# Editing a nanobody against a Flavobacterium hydroxymethyltransferase

The starting design is a 113-residue nanobody that sits on its target mainly through CDR2, with CDR1 alongside. The target is 3-methyl-2-oxobutanoate hydroxymethyltransferase from Flavobacterium, or possibly one domain of it. Nothing here is measured experimentally: structures and binding effects alike are computational predictions.

Target sequence: MKKLFFVFFLVTNVIRAQEIEPKNVIENFFNGFHKKDTLALRATTHKDIVMQSVAKTKEGNKVTTESFSNFLKSIKSLPENLVFEERILDYKVQSDGLLAHVWTPYEFYVNGNLSHKGTNSFTLVKEKEQWVIIHIIDTRMR

Starting nanobody: DVQLVESGGGLVQPGGSLRLSCAASESGFFTFAMAWYRQGPGEQRELVAVIFMEVVKFYADSVKGRFTISRDNAKNMVYLLMSNLRPEDTAVYYCNRAGEDPWGQGTQVTVSS

The predicted pose of the binder on its target:
């Protein structure tokens, strides 16, 4: 009786601990990104996700909006020997239980060499007990 | 419907330079990653260069240090600057969304003495 009760208690705690928090969703996104795993990337995102970037140009800062479906096609098309790592330097998380924001300064490496730096801003919403990314905007700086 | 148009090829001597251009017939056709490929006589099409996230560039070993890929988002143009050209660079060059249809007609580059 004591062993069965102890096992039941551990199982229920493990199940409750398996809820994916906003930071864990972002970690899963980057793991999918580094593995070029488009199914994993899609699983972390809302169907209506907006993806944007901000670049400095000679005419000032320019915002570009990119289709997430085109992003996924591009990831799938990259050569296998193009190995990249977006190294996240910090996760700054805010949440009210329905809306979350994750701020991630990063360094981007290509085949072991620093390519650029920047910051990601992620907005997540809780939909059917699952946190999903609904907006990404990043900066890319040399 | 949408066509990719490559231009800027030609006949050049070894050691010369060329700048290839790629345009899409409709804005927004270019994706997050754009690439240049080439196909030599009797050979399969091979990857030459990729531009990814506007700033991440990747090159085949055979062209690294001699070729530069770039992109002008305002004009929806992709470029390949080729320098120190060699006879083995002779090929039809294509831009593409990483190997997907449709393909353009390409632009011929011939490096000959």
């Amino acid at each position: 009786m004591k062993k069965l009760f102890f096992v039941f208690f551990l199982v229920t705690n493990v199940i409750r601990a398996q809820e994916i928090e906003p930071k864990n969703v972002i970690e899963n996104f980057f793991n999918g990104f580094h593995k070029k795993d488009t199914l994993a990337l899609r699983a972390t995102t809302h169907k209506d996700i907006v993806m944007q970037s901000v670049a400095k140009t000679k005419e000032g800062n320019k915002v570009t909006t990119e289709s997430f479906s085109n992003f996924l096609k591009s990831i799938k098309s990259l050569p296998e020997n193009l190995v990249f790592e977006e190294r996240i330097l910090d996760y700054k998380v805010q949440s009210d239980g329905l809306l979350a924001h994750v701020w991630t300064p990063y360094e981007f490496y290509v085949n072991g060499n620093l390519s650029h730096k920047g910051t990601n801003s992620f907005t997540l919403v809780k939909e059917k007990e699952q946190w999903v990314i609904i907006h990404i905007i990043d900066t890319r700086m040399r | 419907d949408v066509q990719l148009v490559e231009s800027g090829g030609g006949l050049v001597q070894p050691g010369g330079s060329l700048r290839l251009s790629c345009a899409a017939s409709e804005s927004g056709f270019f994706t997050f990653a754009m690439a240049w490929y080439r196909q030599g006589p009797g050979e399969q099409r091979e990857l030459v260069a990729v531009i990814f996230m506007e700033v991440v560039k990747f090159y085949a070993d055979s062209v690294k240090g001699r070729f530069t890929i770039s992109r002008d988002n305002a004009k929806n143009m992709v470029y390949l600057l080729m320098s120190n050209l060699r006879p083995e660079d002779t090929a039809v060059y294509y831009c593409n969304r990483a190997g997907e249809d449709p393909w353009g007609q390409g632009t011929q580059v011939t490096v000959s003495s």

Numbering runs sequentially along each chain, without an antibody scheme. In CDR2, binder F52 lies among the hydrophobic target residues F33, I75, L78 and F84, while M53, V55 and V56 cover the target strands carrying F108, V110, H116 and R140. Binder L47, V50 and F58 gather around P79 in a target loop. In CDR1, binder T31, F32 and A33 hydrogen-bond to S74 on a target helix.

## 1. V50→I/F52→P

Both edits fall in CDR2, where V50 touches target P79 and F52 meets target F33, I75, L78 and F84. The candidate is predicted to bind far worse than the starting design, which remains the incumbent. No reliable pose emerges. Proline removes the aromatic ring and constrains the backbone, a plausible cause, but the two edits cannot be separated here.

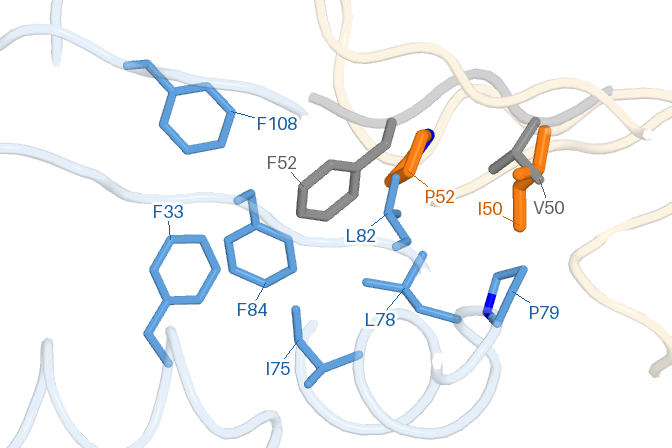
V50→I/F52→P near target F33, I75, L78, P79 and F84, with old side chains gray, new ones orange and target residues blue. Each close-up shows one of several predicted models, with close polar atoms joined by dashes; the discussion ignores those that don't recur across predictions.

## 2. F58→W

F58, in CDR2, lies against the target loop at P79, N81 and L82. With tryptophan the nanobody is predicted to bind better, and this becomes the incumbent. W58 keeps those partners and adds a hydrogen bond to N81, although binder V50 loses P79. The indole probably suits this partly polar loop because it combines a broad face with a hydrogen-bond donor.

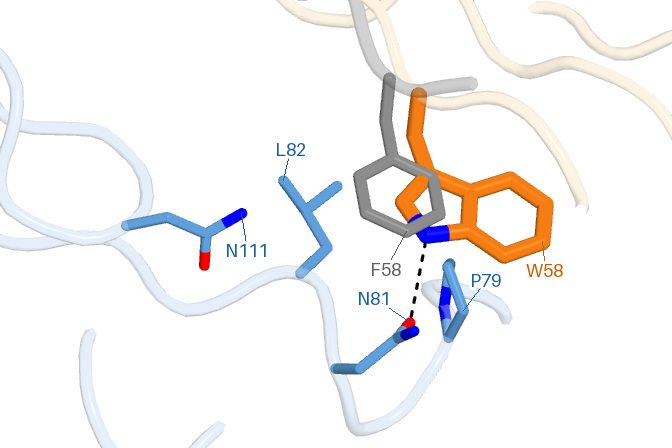
F58→W beside target P79, N81 and L82.

## 3. F32→M/V56→N

In the incumbent, F32 of CDR1 touches target F33, E66, F71, S74 and I75, with a backbone hydrogen bond to E66. V56 of CDR2 rests on target F108 and V110. Predicted binding is far worse, and both edits are dropped. The complex is too uncertain to read contacts from. Putting a polar amide against hydrophobic strand residues may be costly, though the methionine could contribute too.

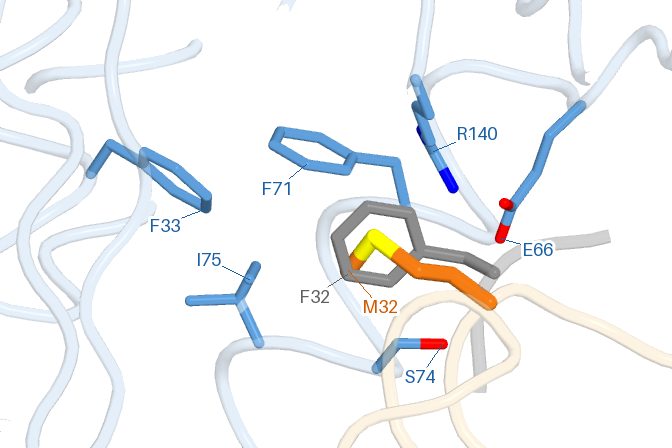
The F32→M edit among target F33, E66, F71, S74 and I75.

## 4. F32→R

Here F32 changes alone, from the same seat between target E66 and the helix bearing F71. The candidate is predicted to bind about as well as the incumbent, which stays. R32 lies against target N70 and K73, close to the lysine's like charge. Binder V50, F52 and M53 gain contacts with target P79, S74 and F33 respectively, which may offset the lost ring.

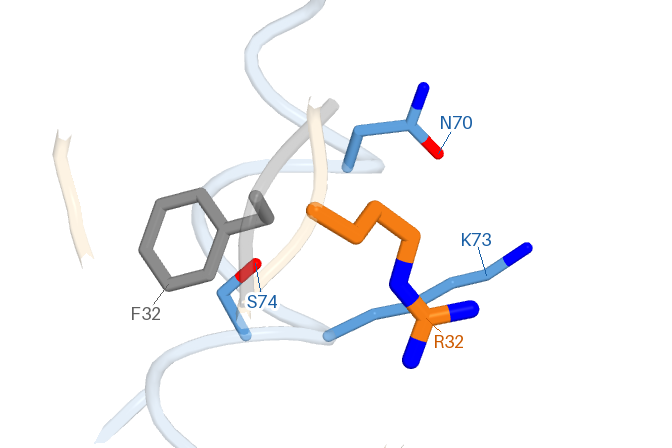
F32→R near target N70, K73 and S74, with the old binder superimposed on the new pose.

## 5. A98→I

A98, in CDR3, touches only K73 on the target helix. Isoleucine is predicted to bind better and joins W58 in the incumbent. It reaches target S74, S77 and L78, and binder V50 regains target P79. The likely gain is that a larger nonpolar side chain covers surface at the helix end that a methyl group cannot reach.

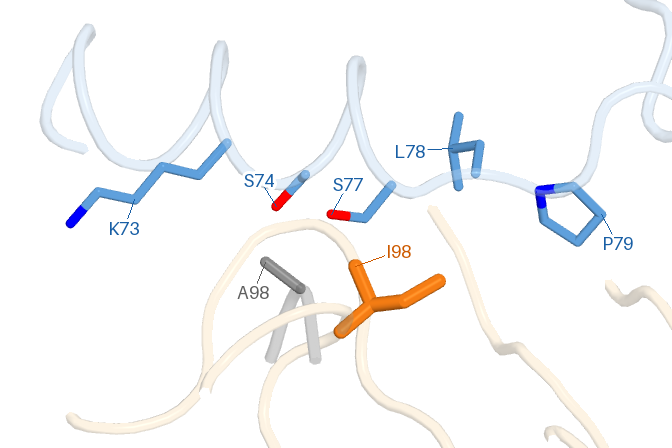
A98→I against target K73, S74, S77 and L78.

## 6. V50→I

This edit adds one carbon to V50, which rests on target P79. The result is predicted to bind worse, so valine stays. I50 touches target L78 as well as P79, but binder I98 loses target S74 and L78. Extra bulk here seems to come at the expense of the neighbouring CDR3 packing.

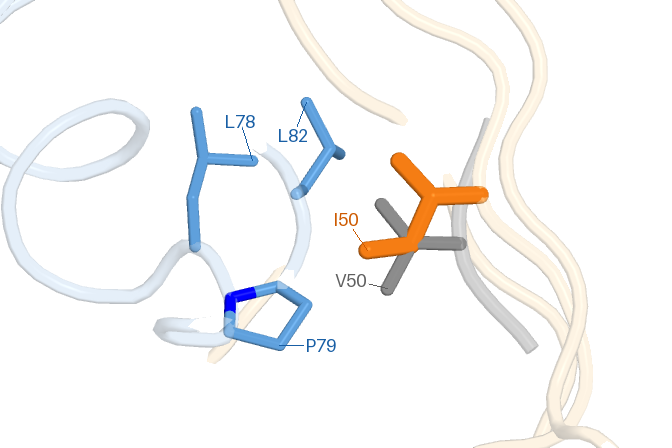
V50→I beside target L78, P79 and L82.

## 7. F30→R/F32→N

Two CDR1 rings are replaced: F30 only grazes target E66, while F32 now contacts target M51, E66 and F71 and keeps its backbone bond to E66. Predicted binding is essentially unchanged, and the incumbent stands. R30 meets target T64, N32 retains only F71, and binder F52 and M53 pick up target F71 and F33 respectively. Neither ring appears essential, although the edits could be compensating for each other.

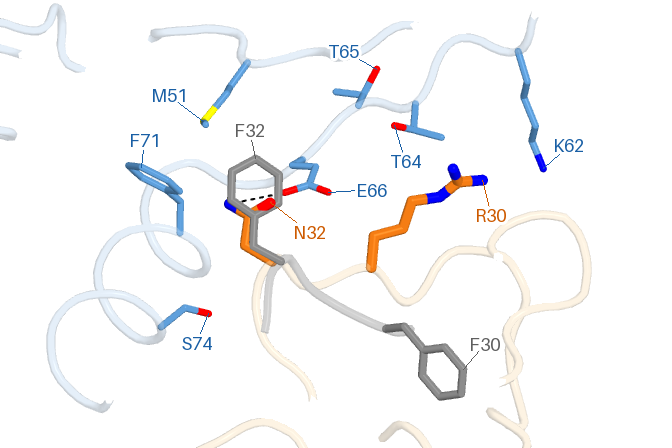
F30→R/F32→N near target M51, T64, E66 and F71.

## 8. F52→R

Arginine replaces the CDR2 ring that sits among target F33, I75, L78 and F84. This candidate is predicted to bind far worse and is discarded. R52 merely brushes target F33, F71 and I75. A charged, flexible side chain is presumably a poor match for this hydrophobic patch, and a new salt bridge from binder E54 to target R140 does not make up the loss.

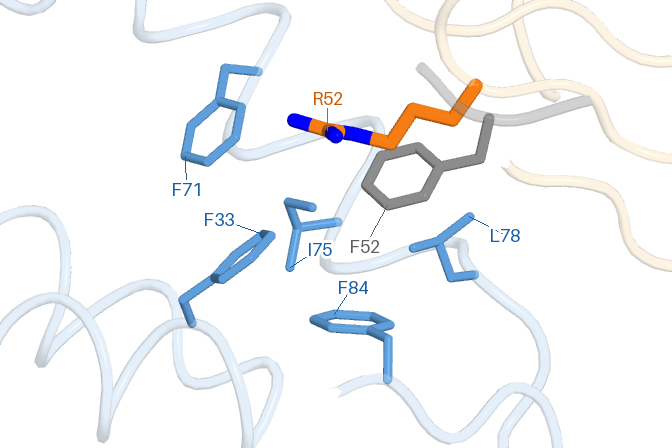
F52→R among target F33, F71, I75, L78 and F84.

## 9. V50→F

V50, in contact with target P79, becomes an aromatic residue. The prediction is for far worse binding, and valine is retained. F50 reaches target P79 and L82, but binder W58 loses target N81 and L82, and binder F52 loses target F84. As with isoleucine, a larger residue here seems to displace more valuable neighbours.

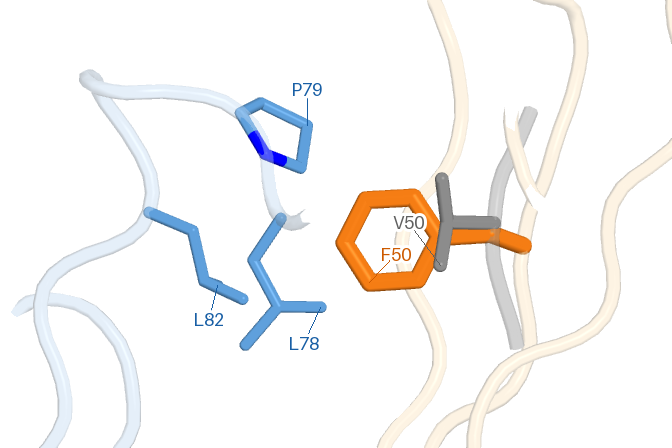
V50→F beside target L78, P79 and L82.

## 10. I98→T

I98 covers target S74, S77 and L78; threonine keeps its branching but is smaller and polar. It is predicted to bind worse, so isoleucine remains. T98 shifts to target N70 and K73. Binder R97 gains a backbone hydrogen bond to target S74, while binder T31 and V50 lose target N70 and P79 respectively. The comparison suggests that nonpolar bulk matters at this position.

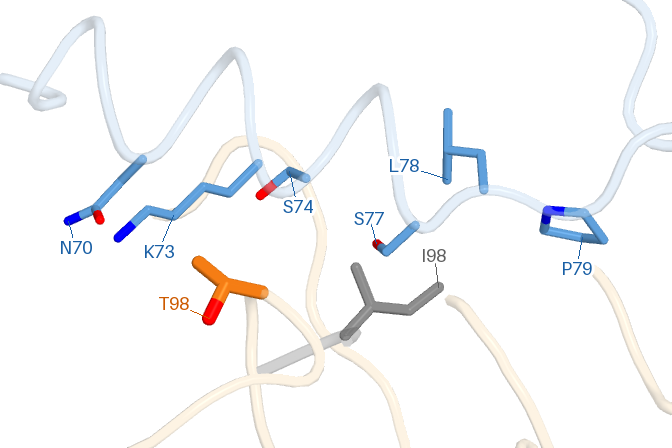
I98→T along target N70, K73, S74, S77 and L78.

## 11. F32→Y

A hydroxyl is added to F32, which lies against target M51, E66 and F71. The candidate is predicted to bind about the same and is not carried forward. Y32 preserves those contacts and the backbone bond to E66, and adds a hydrogen bond to target R140. That bond may do little more than replace the ones both groups would make with water.

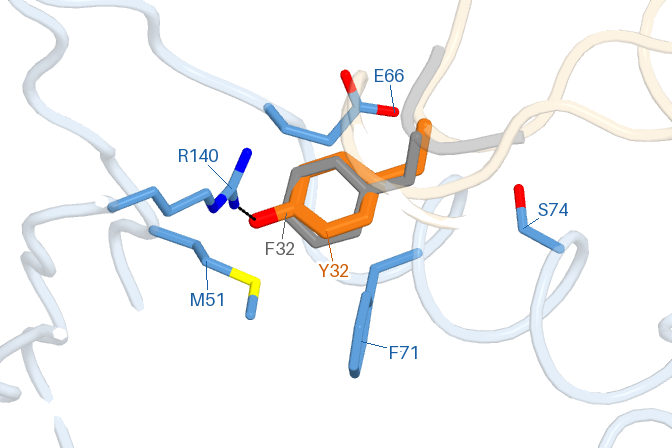
F32→Y near target M51, E66, F71 and R140.

## 12. W58→V

W58 spans target P79, N81 and L82 and hydrogen-bonds to N81. With valine in its place, the nanobody is predicted to bind far worse, and tryptophan stays. V58 reaches only L82. Binder F52 also shifts, trading target F33 and I75 for L82 and F108, so the large ring at 58 may help seat the rest of CDR2.

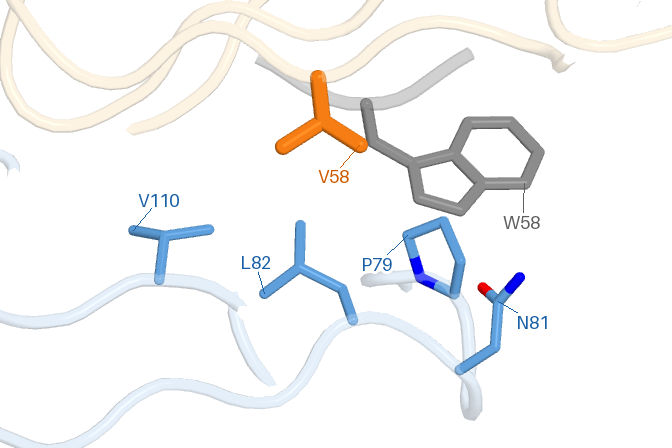
W58→V beside target P79, N81, L82 and V110.

## 13. F52→Y

Tyrosine keeps the ring with which F52 contacts target F33, I75, L78 and F84, and gives it a polar tip. Predicted binding is worse, leaving the incumbent unchanged. Y52 holds only F33, and binder F32 loses target M51 and F71, although binder V55 gains target R142. The patch probably has neither room nor a good partner for a hydroxyl.

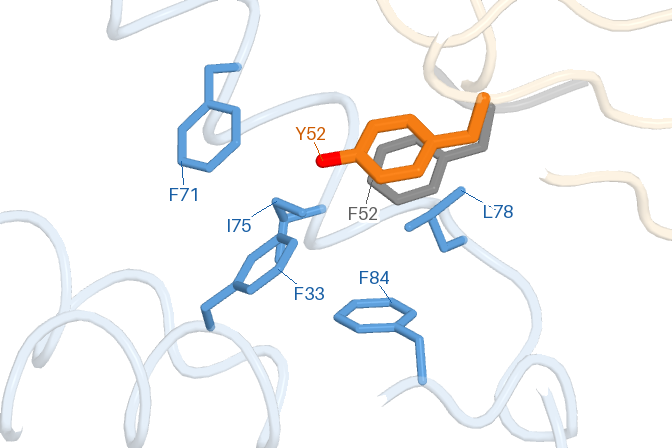
F52→Y among target F33, F71, I75, L78 and F84.

## 14. W58→I

Isoleucine now replaces the indole lying across target P79, N81 and L82. This candidate is predicted to bind far worse and is set aside. I58 touches only L82, and binder L47 and V50 both come away from target P79. Hydrophobicity alone appears insufficient here, since neither branched aliphatic residue spans the loop as the aromatic rings do.

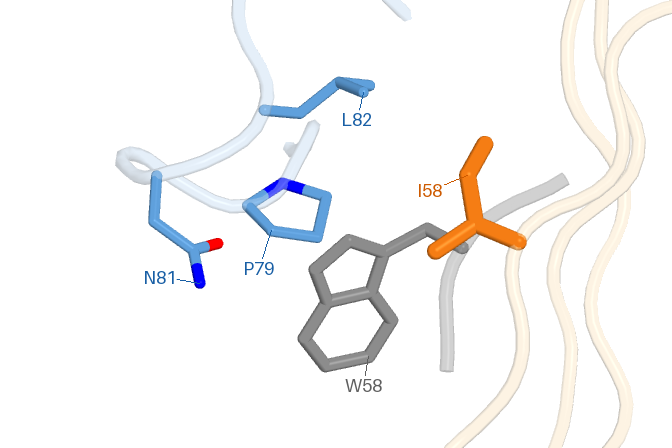
W58→I beside target P79, N81 and L82.

## 15. V56→T/I98→L

V56 sits on target F108 and V110, and I98 on target S74, S77 and L78. Both edits roughly preserve size. Together they are predicted to bind worse, and neither is kept. T56 retains its partners, but L98 holds only S77, and binder L47 loses target P79. The cost could come from a hydroxyl on hydrophobic surface, from leucine's different shape, or from both.

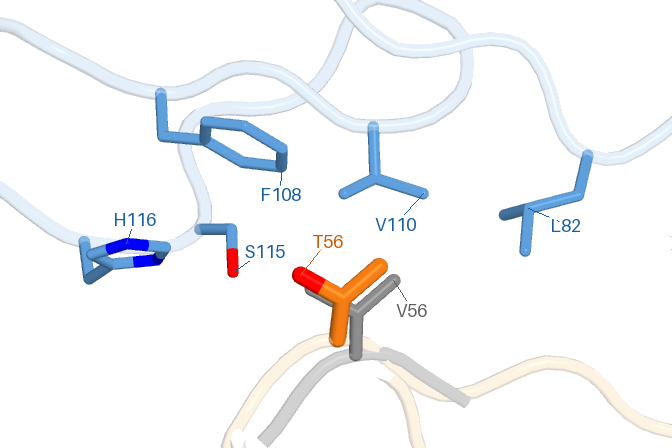
The V56→T edit near target L82, F108, V110 and H116.

## 16. G99→L

G99, in CDR3, makes only glancing contact with target S77. Leucine there is predicted to bind worse, so glycine stays. Despite its size, L99 does no more than graze target K73. The contacts do not explain the loss; perhaps the loop depends on glycine's backbone freedom.

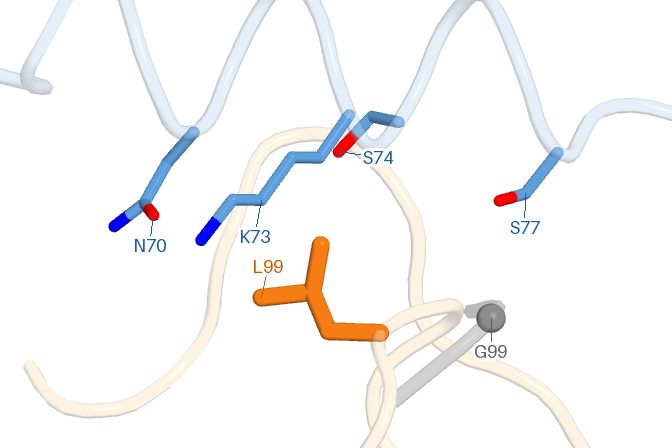
G99→L near target N70, K73, S74 and S77.

## 17. G99→E

The same glycine, at the edge of target S77, becomes an acidic residue. The nanobody is again predicted to bind worse, and the edit is dropped. E99 just brushes S77 and forms no salt bridge. That nonpolar and charged replacements both fall short points tentatively to a backbone preference.

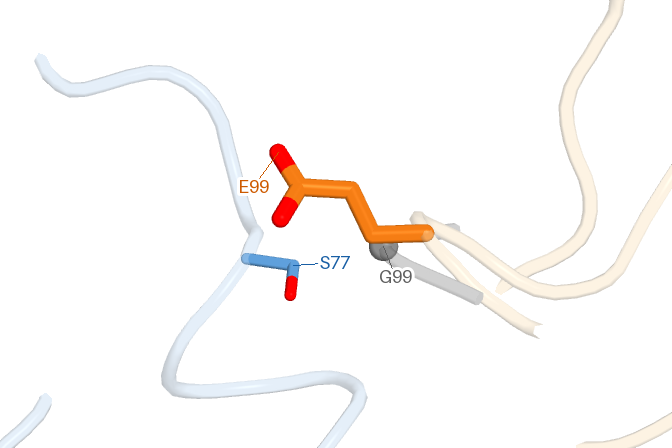
G99→E beside target S77.

## 18. F32→N/I98→F

F32 contacts target M51, E66 and F71, with its backbone bonded to E66, while I98 lies on target S74, S77 and L78. The pair is predicted to bind better and becomes the incumbent. N32 keeps the backbone bond and adds a side-chain hydrogen bond to E66, and F98 lies along target N70, K73 and S74. Binder A33 gains a backbone hydrogen bond to target S74, and binder V56 reaches target L82. A polar match at E66 and a broad ring on the helix may both help, but neither edit is tested alone.

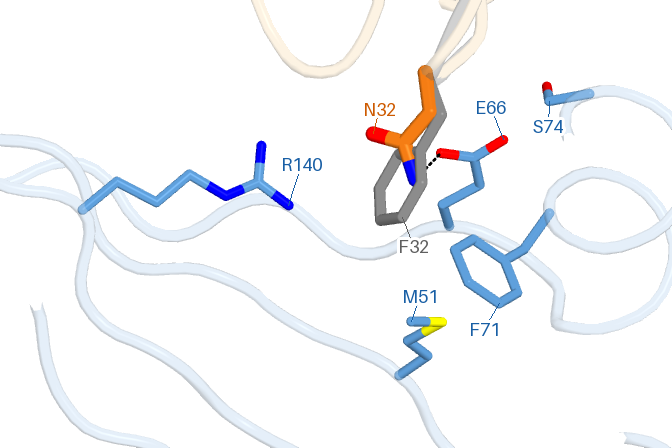
The F32→N edit near target M51, E66, F71 and S74.

## The final design and what the target wants

The best design overall carries F32→N/F58→W/A98→F. It is predicted to bind far better than the start, with a confidently modelled interface.

Final nanobody: DVQLVESGGGLVQPGGSLRLSCAASESGFFTNAMAWYRQGPGEQRELVAVIFMEVVKWYADSVKGRFTISRDNAKNMVYLLMSNLRPEDTAVYYCNRFGEDPWGQGTQVTVSS

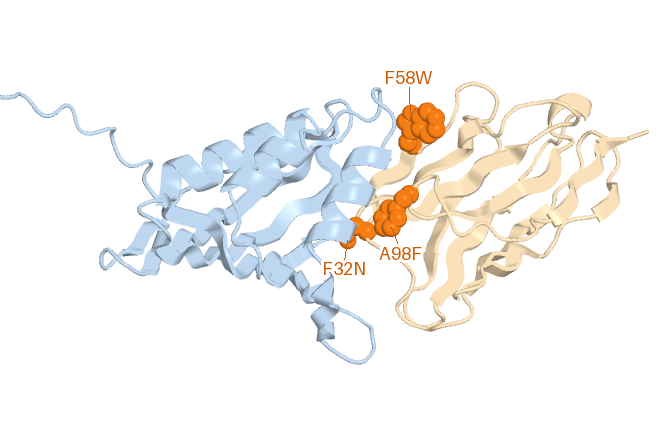
The whole final complex, with the target pale blue, the binder pale orange and the changed side chains N32, W58 and F98 as orange spheres.

The predictions favor an interface carried by two aromatic residues in CDR2. Binder position 52 does best with phenylalanine against target F33, I75, L78 and F84, where even an added hydroxyl costs. Position 58 does best with tryptophan, which spans the target loop from P79 to L82 and hydrogen-bonds to N81. Beside them, binder V50 should stay small. Valine is also the safer choice at binder position 56, though its polar replacements appear only in paired edits.

Against the target helix, the predictions favor a large nonpolar residue at binder position 98: isoleucine, or phenylalanine together with N32. Binder position 32 is more tolerant, and an extra hydrogen bond there does not by itself ensure better predicted binding. The binder changes to avoid are charge or polarity at 52, branched aliphatic residues at 58, added bulk at 50, a small side chain at 98, and leucine or glutamate in place of G99.